Mutating a minibinder against the antidote protein HigA

The starting design was a helical minibinder of 69 residues, set against a HigA-family addiction module antidote protein from Enterobacteriaceae. All structures and binding effects described here were computed, not measured in a laboratory.

Target sequence: MTSTKKNIPHPGVIVHGEMEYLGITDDELAQQMSLEVEILRLLIEGKCSISEEIAKKLEQAIGSTAEQWLRIQETYNARESLN

Starting binder: PSLEERIVEVVKSPEFREQAFEHMPDNRDELARILAVADSGGPDAPREVLRMMERMPPYFRWLVREFLQ

Structure prediction before any mutation:
């Protein structure tokens, strides 16, 4: 077995997986977050970064902490810049 | 092997544990508890680990799914 660690994904991947776990739609989560659904869809697709505002909304809507969501984003960004 | 048993084997693996502790610094107590149950070898450990996963942060559940592949 290779000892390769799992690469930290864009946080939108984790958000999407949690929506499937909770059984909620993008419209429902966007409403709970007071976020435009188009922005949520970009996040889920990995096309925008978690801001401090979005991180606080995720904490409120699906848990973890805003700090953890921001840390996931920063870890993803750092891994993507490696050559 | 059942899904619950596969999850226990994932949680017991050194690679999973290392990555979970690295990226969940705010959840060290919760991690220690679910790891202890996974390591216990008791007949109810798979069911209890599954139940405990429901209270873990989204990152933990994502990581388990990645290791199950």
């Amino acid at each position: 077995m290779t000892s390769t660690k799992k690469n930290i994904p864009h946080p939108g991947v984790i958000v999407h997986g949690e929506m499937e776990y909770l059984g909620i739609t993008d419209d429902e989560l966007a409403q709970q977050m007071s976020l435009e659904v188009e922005i949520l869809r970009l996040l889920i697709e990995g096309k925008c970064s978690i801001s401090e505002e979005i991180a606080k909304k995720l904490e409120q809507a699906i848990g973890s902490t805003a700090e953890q969501w921001l840390r996931i984003q920063e870890t993803y960004n750092a891994r993507e810049s490696l050559n | 092997p059942s899904l619950e048993e596969r999850i226990v084997e994932v949680v017991k693996s050194p690679e999973f544990r290392e990555q979970a502790f690295e990226h969940m610094p705010d959840n060290r107590d919760e991690l220690a508890r679910i790891l202890a149950v996974a390591d216990s070898g008791g007949p109810d450990a798979p069911r209890e680990v599954l139940r405990m996963m429901e209270r873990m942060p989204p990152y933990f559940r994502w990581l388990v799914r990645e290791f199950l592949q």

The binder met the target mainly through helices 2 and 5. On helix 5, Y59 and W62 covered a hydrophobic patch formed by target I8, P9 and I14. Binder P58 rested against target E18 and W69, while binder R61 formed a salt bridge with target E18 and lay against target Y21. Binder Q19, L63, E66 and F67 gathered around target K6, and the stretch from binder E22 to D26 faced target E67, Q68 and R71. Each candidate was made from the best design so far, called the template, and compared with it.

1. W62L left predicted affinity about the same. The tryptophan had touched target P9 and I14, whereas leucine touched V13 and I14 in a shifted pose. Binder L63 and E66 left target K6, but new contacts, including a salt bridge from binder R65 to target E20, may have compensated. The template kept W62.

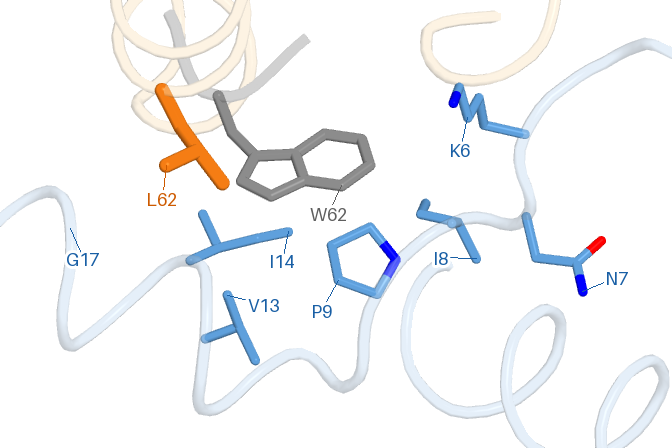
W62L beside target P9, V13 and I14, with the old side chain in gray, the new one in orange and target residues in blue. Throughout, dashed lines are the polar contacts of just the one model drawn; the text follows the consensus of the predictions, so the two can differ.

2. P58H with E66S was predicted to impair binding severely, and neither was kept. The proline had fitted against target E18 and W69, and the glutamate against target K6. The candidate could not be placed reliably, so there were no new contacts to explain the loss.

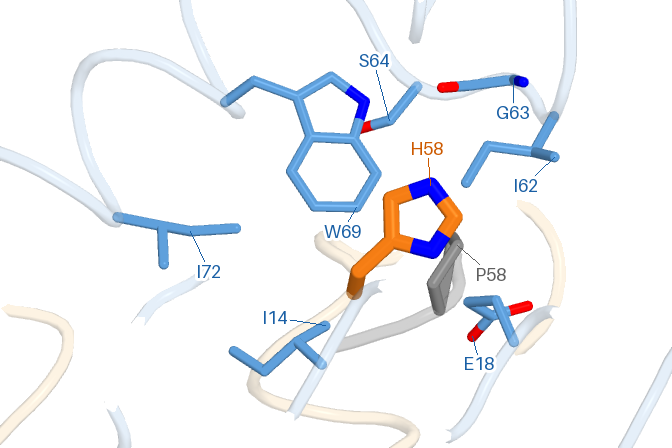
P58H with nearby target residues, including E18, S64 and W69.

3. R61V with F67N made the design far less likely to bind, by the model. Valine could not reproduce the salt bridge to target E18, and asparagine offered target K6 no aromatic surface. Either loss could have mattered, but no dependable pose emerged. The template was unchanged.

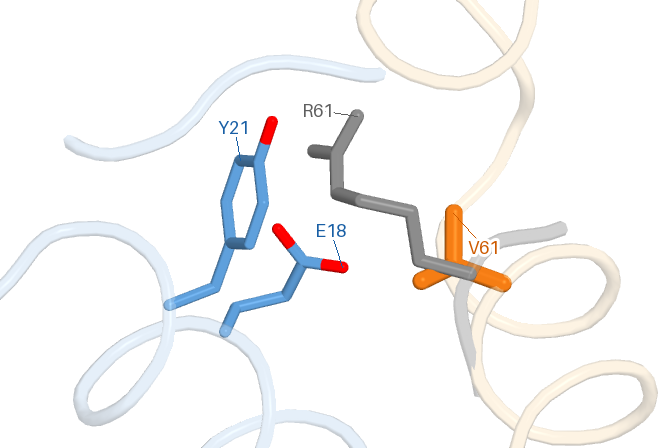
R61V beside target E18 and Y21.

4. With Y59R and R61D, predicted affinity fell. The binder adopted a different pose in which neither new residue held a steady contact. Plausibly, arginine was a poor match for hydrophobic target I8 and I14, and aspartate would have been repelled by target E18. The pair was discarded.

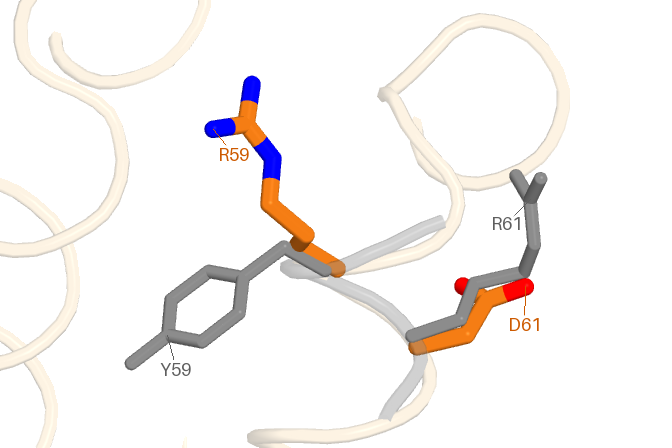
Y59R and R61D, with the old binder superimposed on the new pose and no target residue near enough to draw.

5. H23Q with F67Y was predicted to improve binding. The histidine had lain against target I8, whereas glutamine only grazed target I8 and T75; tyrosine preserved the ring's contact with target K6. Elsewhere, binder Q19 reached target K5 and binder W62 reached target V13, while binder Y59 and L63 lost target I8 and K6, respectively. These exchanges did not clearly explain the gain or single out either mutation. The candidate became the template.

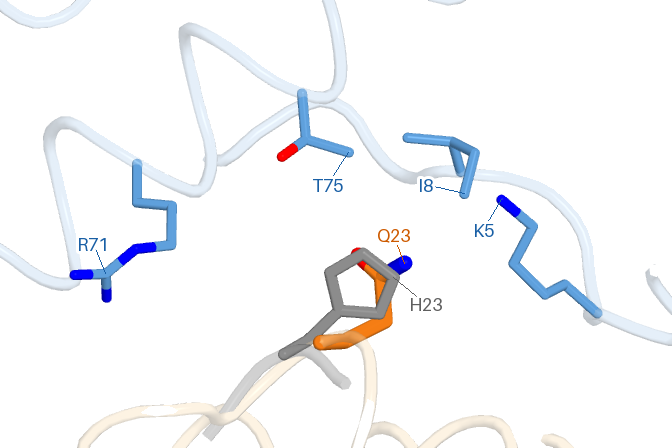
H23Q among target K5, I8, R71 and T75.

6. E22W with Y67K lowered predicted affinity and was set aside. In the template, binder E22 formed a salt bridge with target K5, and binder Y67 leaned on target K6. Neither replacement found a lasting partner, and in the shifted pose binder Q19 lost both lysines. A new positive charge may have been unwelcome beside this basic loop, although this candidate could not separate the two mutations.

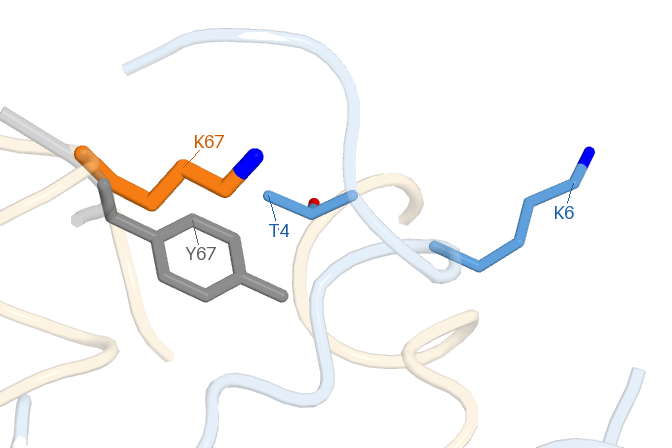
Y67K near target T4 and K6.

7. Q19I alone was predicted to impair binding. Glutamine had rested against target K5 and K6 and hydrogen-bonded to the K6 backbone. Isoleucine made no steady contact, and the salt bridge from binder E22 to target K5 also disappeared. The amide probably helped hold this target loop in place, and Q19 was retained.

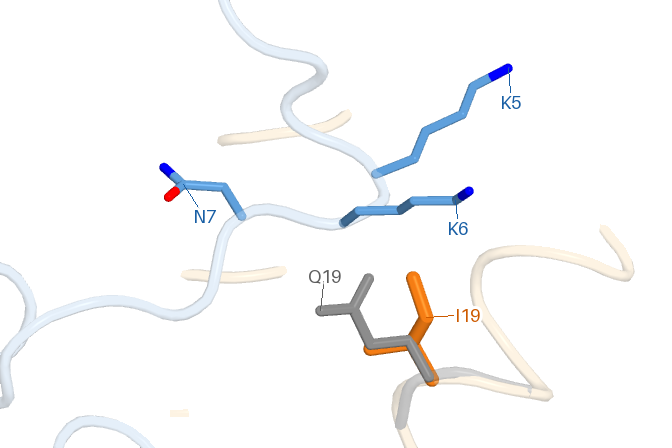
Q19I beside target K5, K6 and N7.

8. The candidate carrying Q19L and Q23H was less likely to bind, by the model. Leucine still touched target K6 but could not make the backbone hydrogen bond, while histidine returned to target I8. Binder E22 and Y67 lost their contacts with target K5 and K6. The result again suggested a need for the amide at position 19, though the reversion may have contributed. Neither mutation was kept.

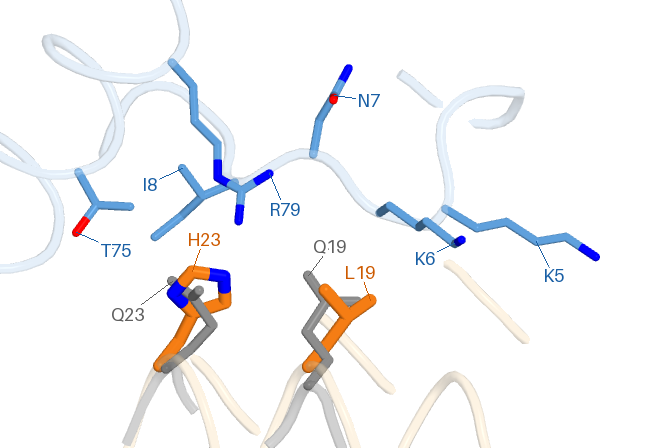
Q19L and Q23H with target residues including K5, K6, I8 and T75.

9. With Y59W and Y67F, predicted affinity fell sharply. Binder Y59 had sat against target P9, I14 and I72; tryptophan kept the isoleucines but traded P9 for target Q68. Binder F67 still touched target K6. The larger indole may have fitted the patch poorly, but the contacts did not account for so large a drop, and the template stood.

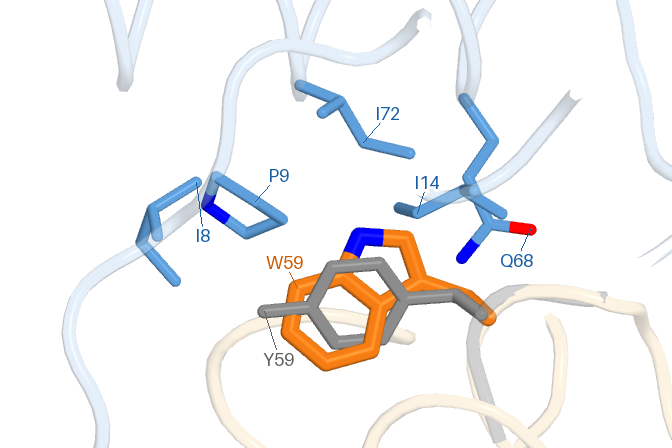
Y59W among target I8, P9, I14, Q68 and I72.

10. Y59F raised predicted affinity. Without its hydroxyl, the ring contacted target I8, I14 and I72 instead of P9, I14 and I72. Binder Q23 and W62 also settled against target I8, although W62 left target V13. A wholly nonpolar ring probably suited the isoleucines better, since burying a hydroxyl without a partner is costly. This candidate became the template.

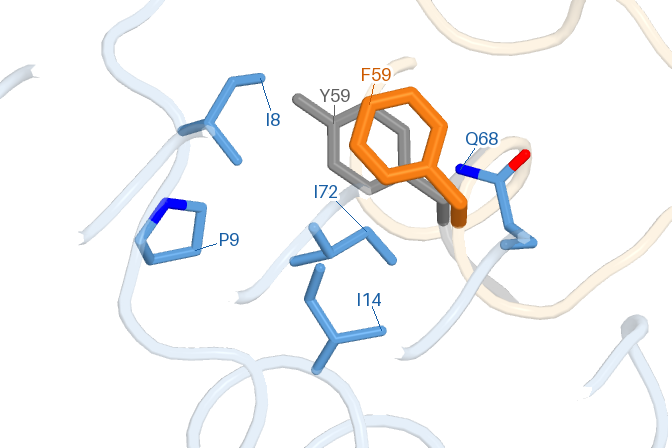
Y59F with target I8, P9, I14, Q68 and I72 around it.

11. E15D had little effect on predicted binding. Glutamate had only brushed target T4, and the shorter aspartate hydrogen-bonded to target S3. Such a bond near a chain terminus may be worth little, because water competes for the same groups. The template kept E15.

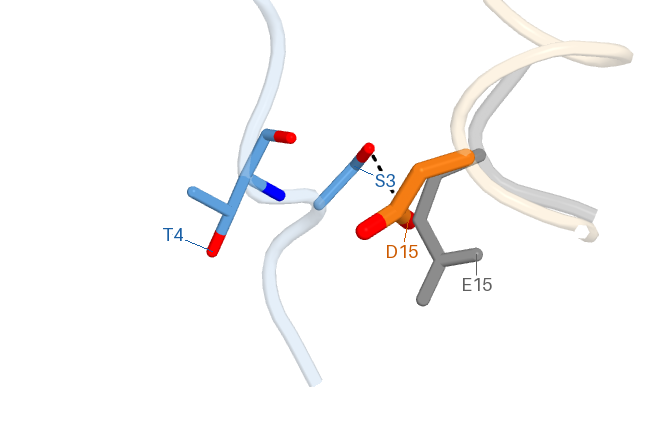
E15D next to target S3 and T4.

12. With E54D, the design was about as likely to bind, by the model. On helix 4, a glancing contact with target Y21 became a hydrogen bond. Meanwhile, target Q68 exchanged its bond to the backbone of binder Q23 for one to binder N27. The rearrangement brought no evident advantage and was not carried forward.

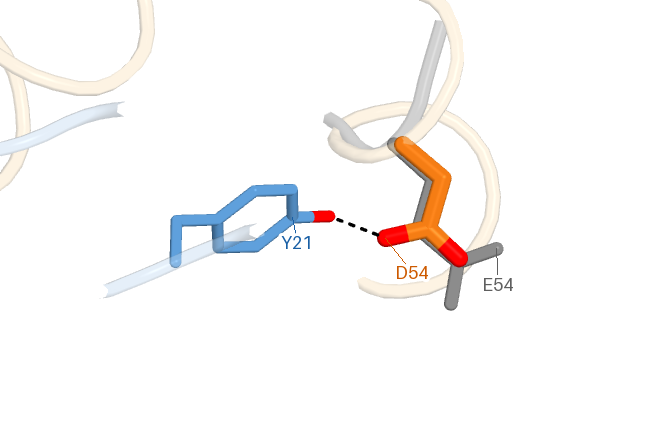
E54D beside target Y21.

13. E54I with R61L was predicted to impair binding greatly, and the pair was rejected. No reliable pose was found. Binder E54 had scarcely reached target Y21, whereas binder R61 had lain against that ring and paired with target E18. Loss of the arginine was therefore the likelier cause, consistent with candidates 3 and 4, although none of the three changed it alone.

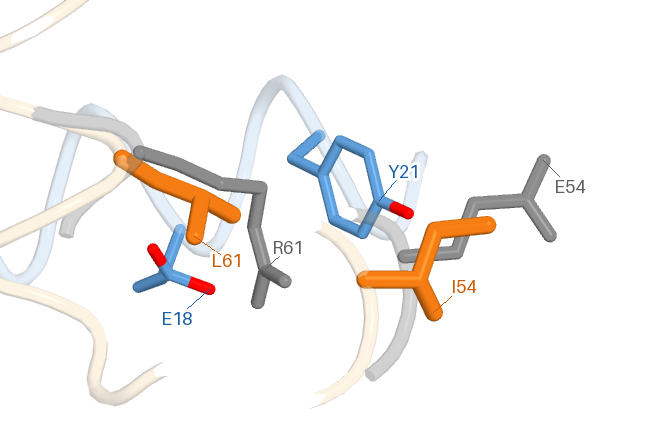
R61L and E54I with target E18 and Y21.

14. E22Q left predicted affinity essentially unchanged. The salt bridge to target K5 became a hydrogen bond to the same residue, suggesting that a negative charge was not required here. E22 stayed in the template.

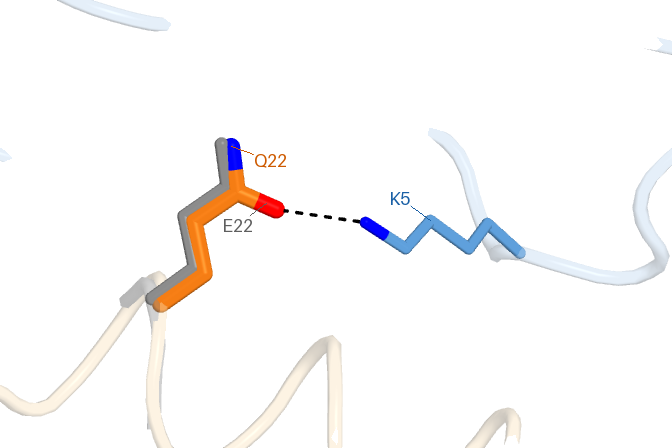
E22Q next to target K5.

15. E22W alone was predicted neither to improve nor to impair binding appreciably. Tryptophan held no steady contact, and target K5 lost its salt bridges to both E22 and E18 of the binder, while binder Y67 gained a hydrogen bond to the backbone of target T4. The bridges thus seemed dispensable, which pointed to Y67K as the likelier problem in candidate 6, although the templates differed. The mutation was not adopted.

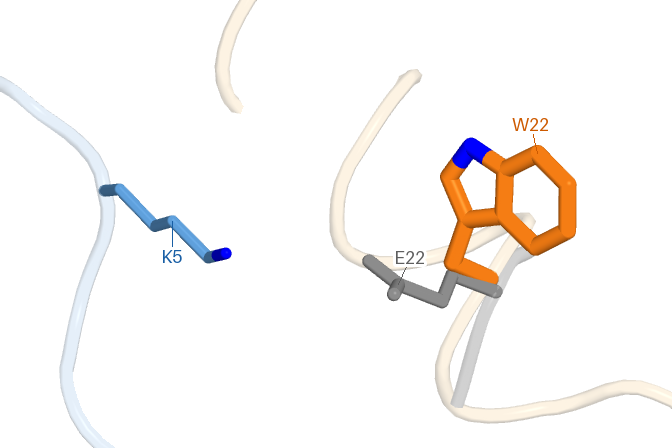
E22W shown with target K5.

16. With S13N and D26E, predicted affinity rose. Binder position 13 had no steady target contact before or after. At loop position 26, glutamate kept the aspartate's salt bridge to target R71, and also lay against target T65 and Q68 and hydrogen-bonded to Q68. Binder E15 gained hydrogen bonds to target S3 and T4, while binder Q23 released target I8 and Q68. The extra reach of glutamate was a plausible cause, though it was not tested alone. Both mutations entered the template.

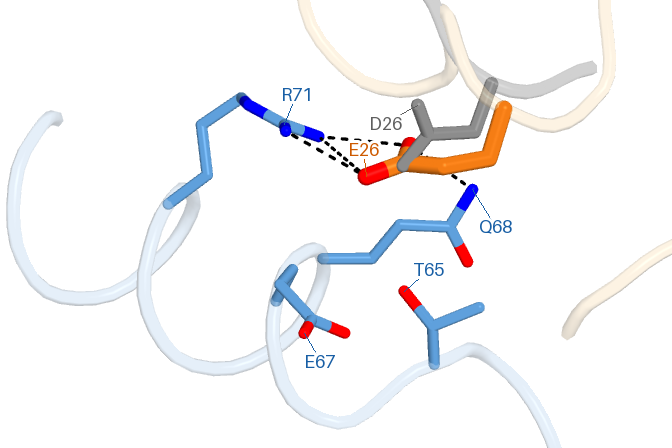
D26E among target T65, E67, Q68 and R71.

17. Q23Y with F59D made the candidate much less likely to bind, by the model. Aspartate touched only target I72, giving up target I8 and I14. Tyrosine exchanged the glutamine's contacts with target R71 and T75 for target I8 and the K6 backbone, and binder E26 lost its hydrogen bond to target Q68. Placing a charge at the hydrophobic patch was probably costly, though Q23Y may have shared the blame. The template was retained.

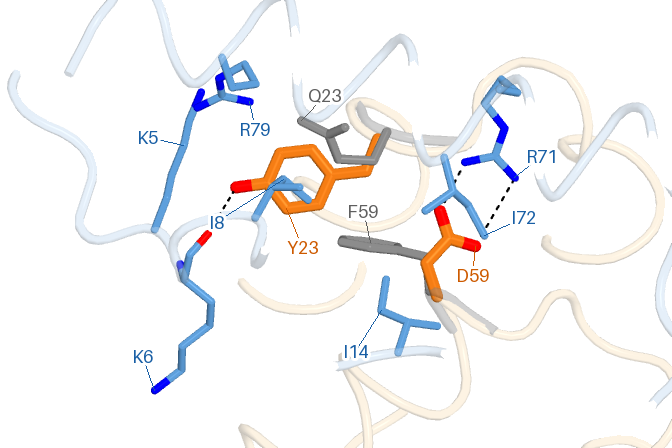
Q23Y and F59D, with the old binder superimposed on the new pose, near target K6, I8, I14, R71 and I72.

18. F59Y was predicted to impair binding. The ring stayed against target I14 and I72 but lost target I8, as did binder W62, and binder E26 slipped away from target T65. This mirrored candidate 10 in a different background and supported the inference that the hydroxyl suited the patch poorly. F59 was kept.

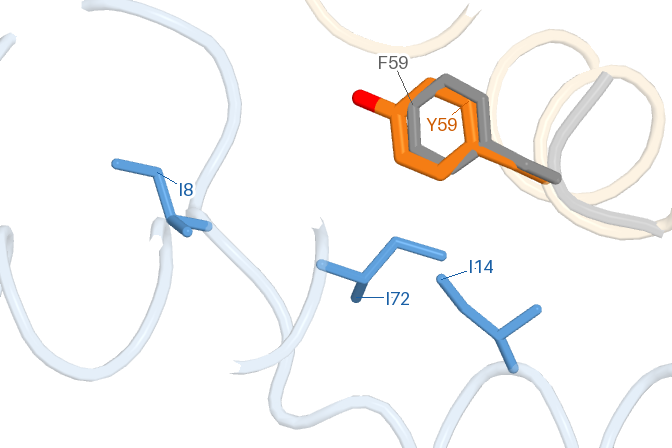
F59Y beside target I8, I14 and I72.

The best design was candidate 16, which carried S13N, H23Q, D26E, Y59F and F67Y. Its predicted affinity was far above that of the starting design, and its interface was modelled with confidence.

Final binder: PSLEERIVEVVKNPEFREQAFEQMPENRDELARILAVADSGGPDAPREVLRMMERMPPFFRWLVREYLQ

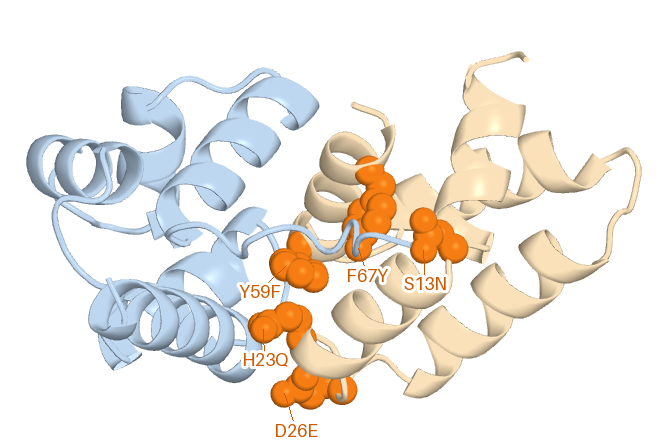
The whole final complex, with the target in pale blue, the binder in pale orange and side chains that differ from the start as orange spheres.

The predictions favored a binder that covered target I8, P9, I14 and I72 with nonpolar surface from helix 5. Phenylalanine at binder position 59 was the clearest preference: tyrosine was predicted to bind less well, and candidates containing tryptophan or a charged residue there also fared poorly, each alongside a second mutation. W62 completed the cover, though leucine was tolerated in the starting design. Beside this patch, the paired mutations argued for keeping binder P58 against target W69 and binder R61 against target E18 and Y21.

Around that core, the model favored an amide at binder position 19 to bond with the backbone of target K6, and disfavored aliphatic replacements. With less certainty, because they arrived in pairs, it favored glutamate at binder position 26 to span target T65, Q68 and R71, glutamine at position 23, and tyrosine at position 67 against target K6, where lysine seemed best avoided. The single substitutions tried at binder positions 15, 22 and 54 made little difference, so an added hydrogen bond or a lost salt bridge at the rim was, by itself, a poor guide to predicted affinity.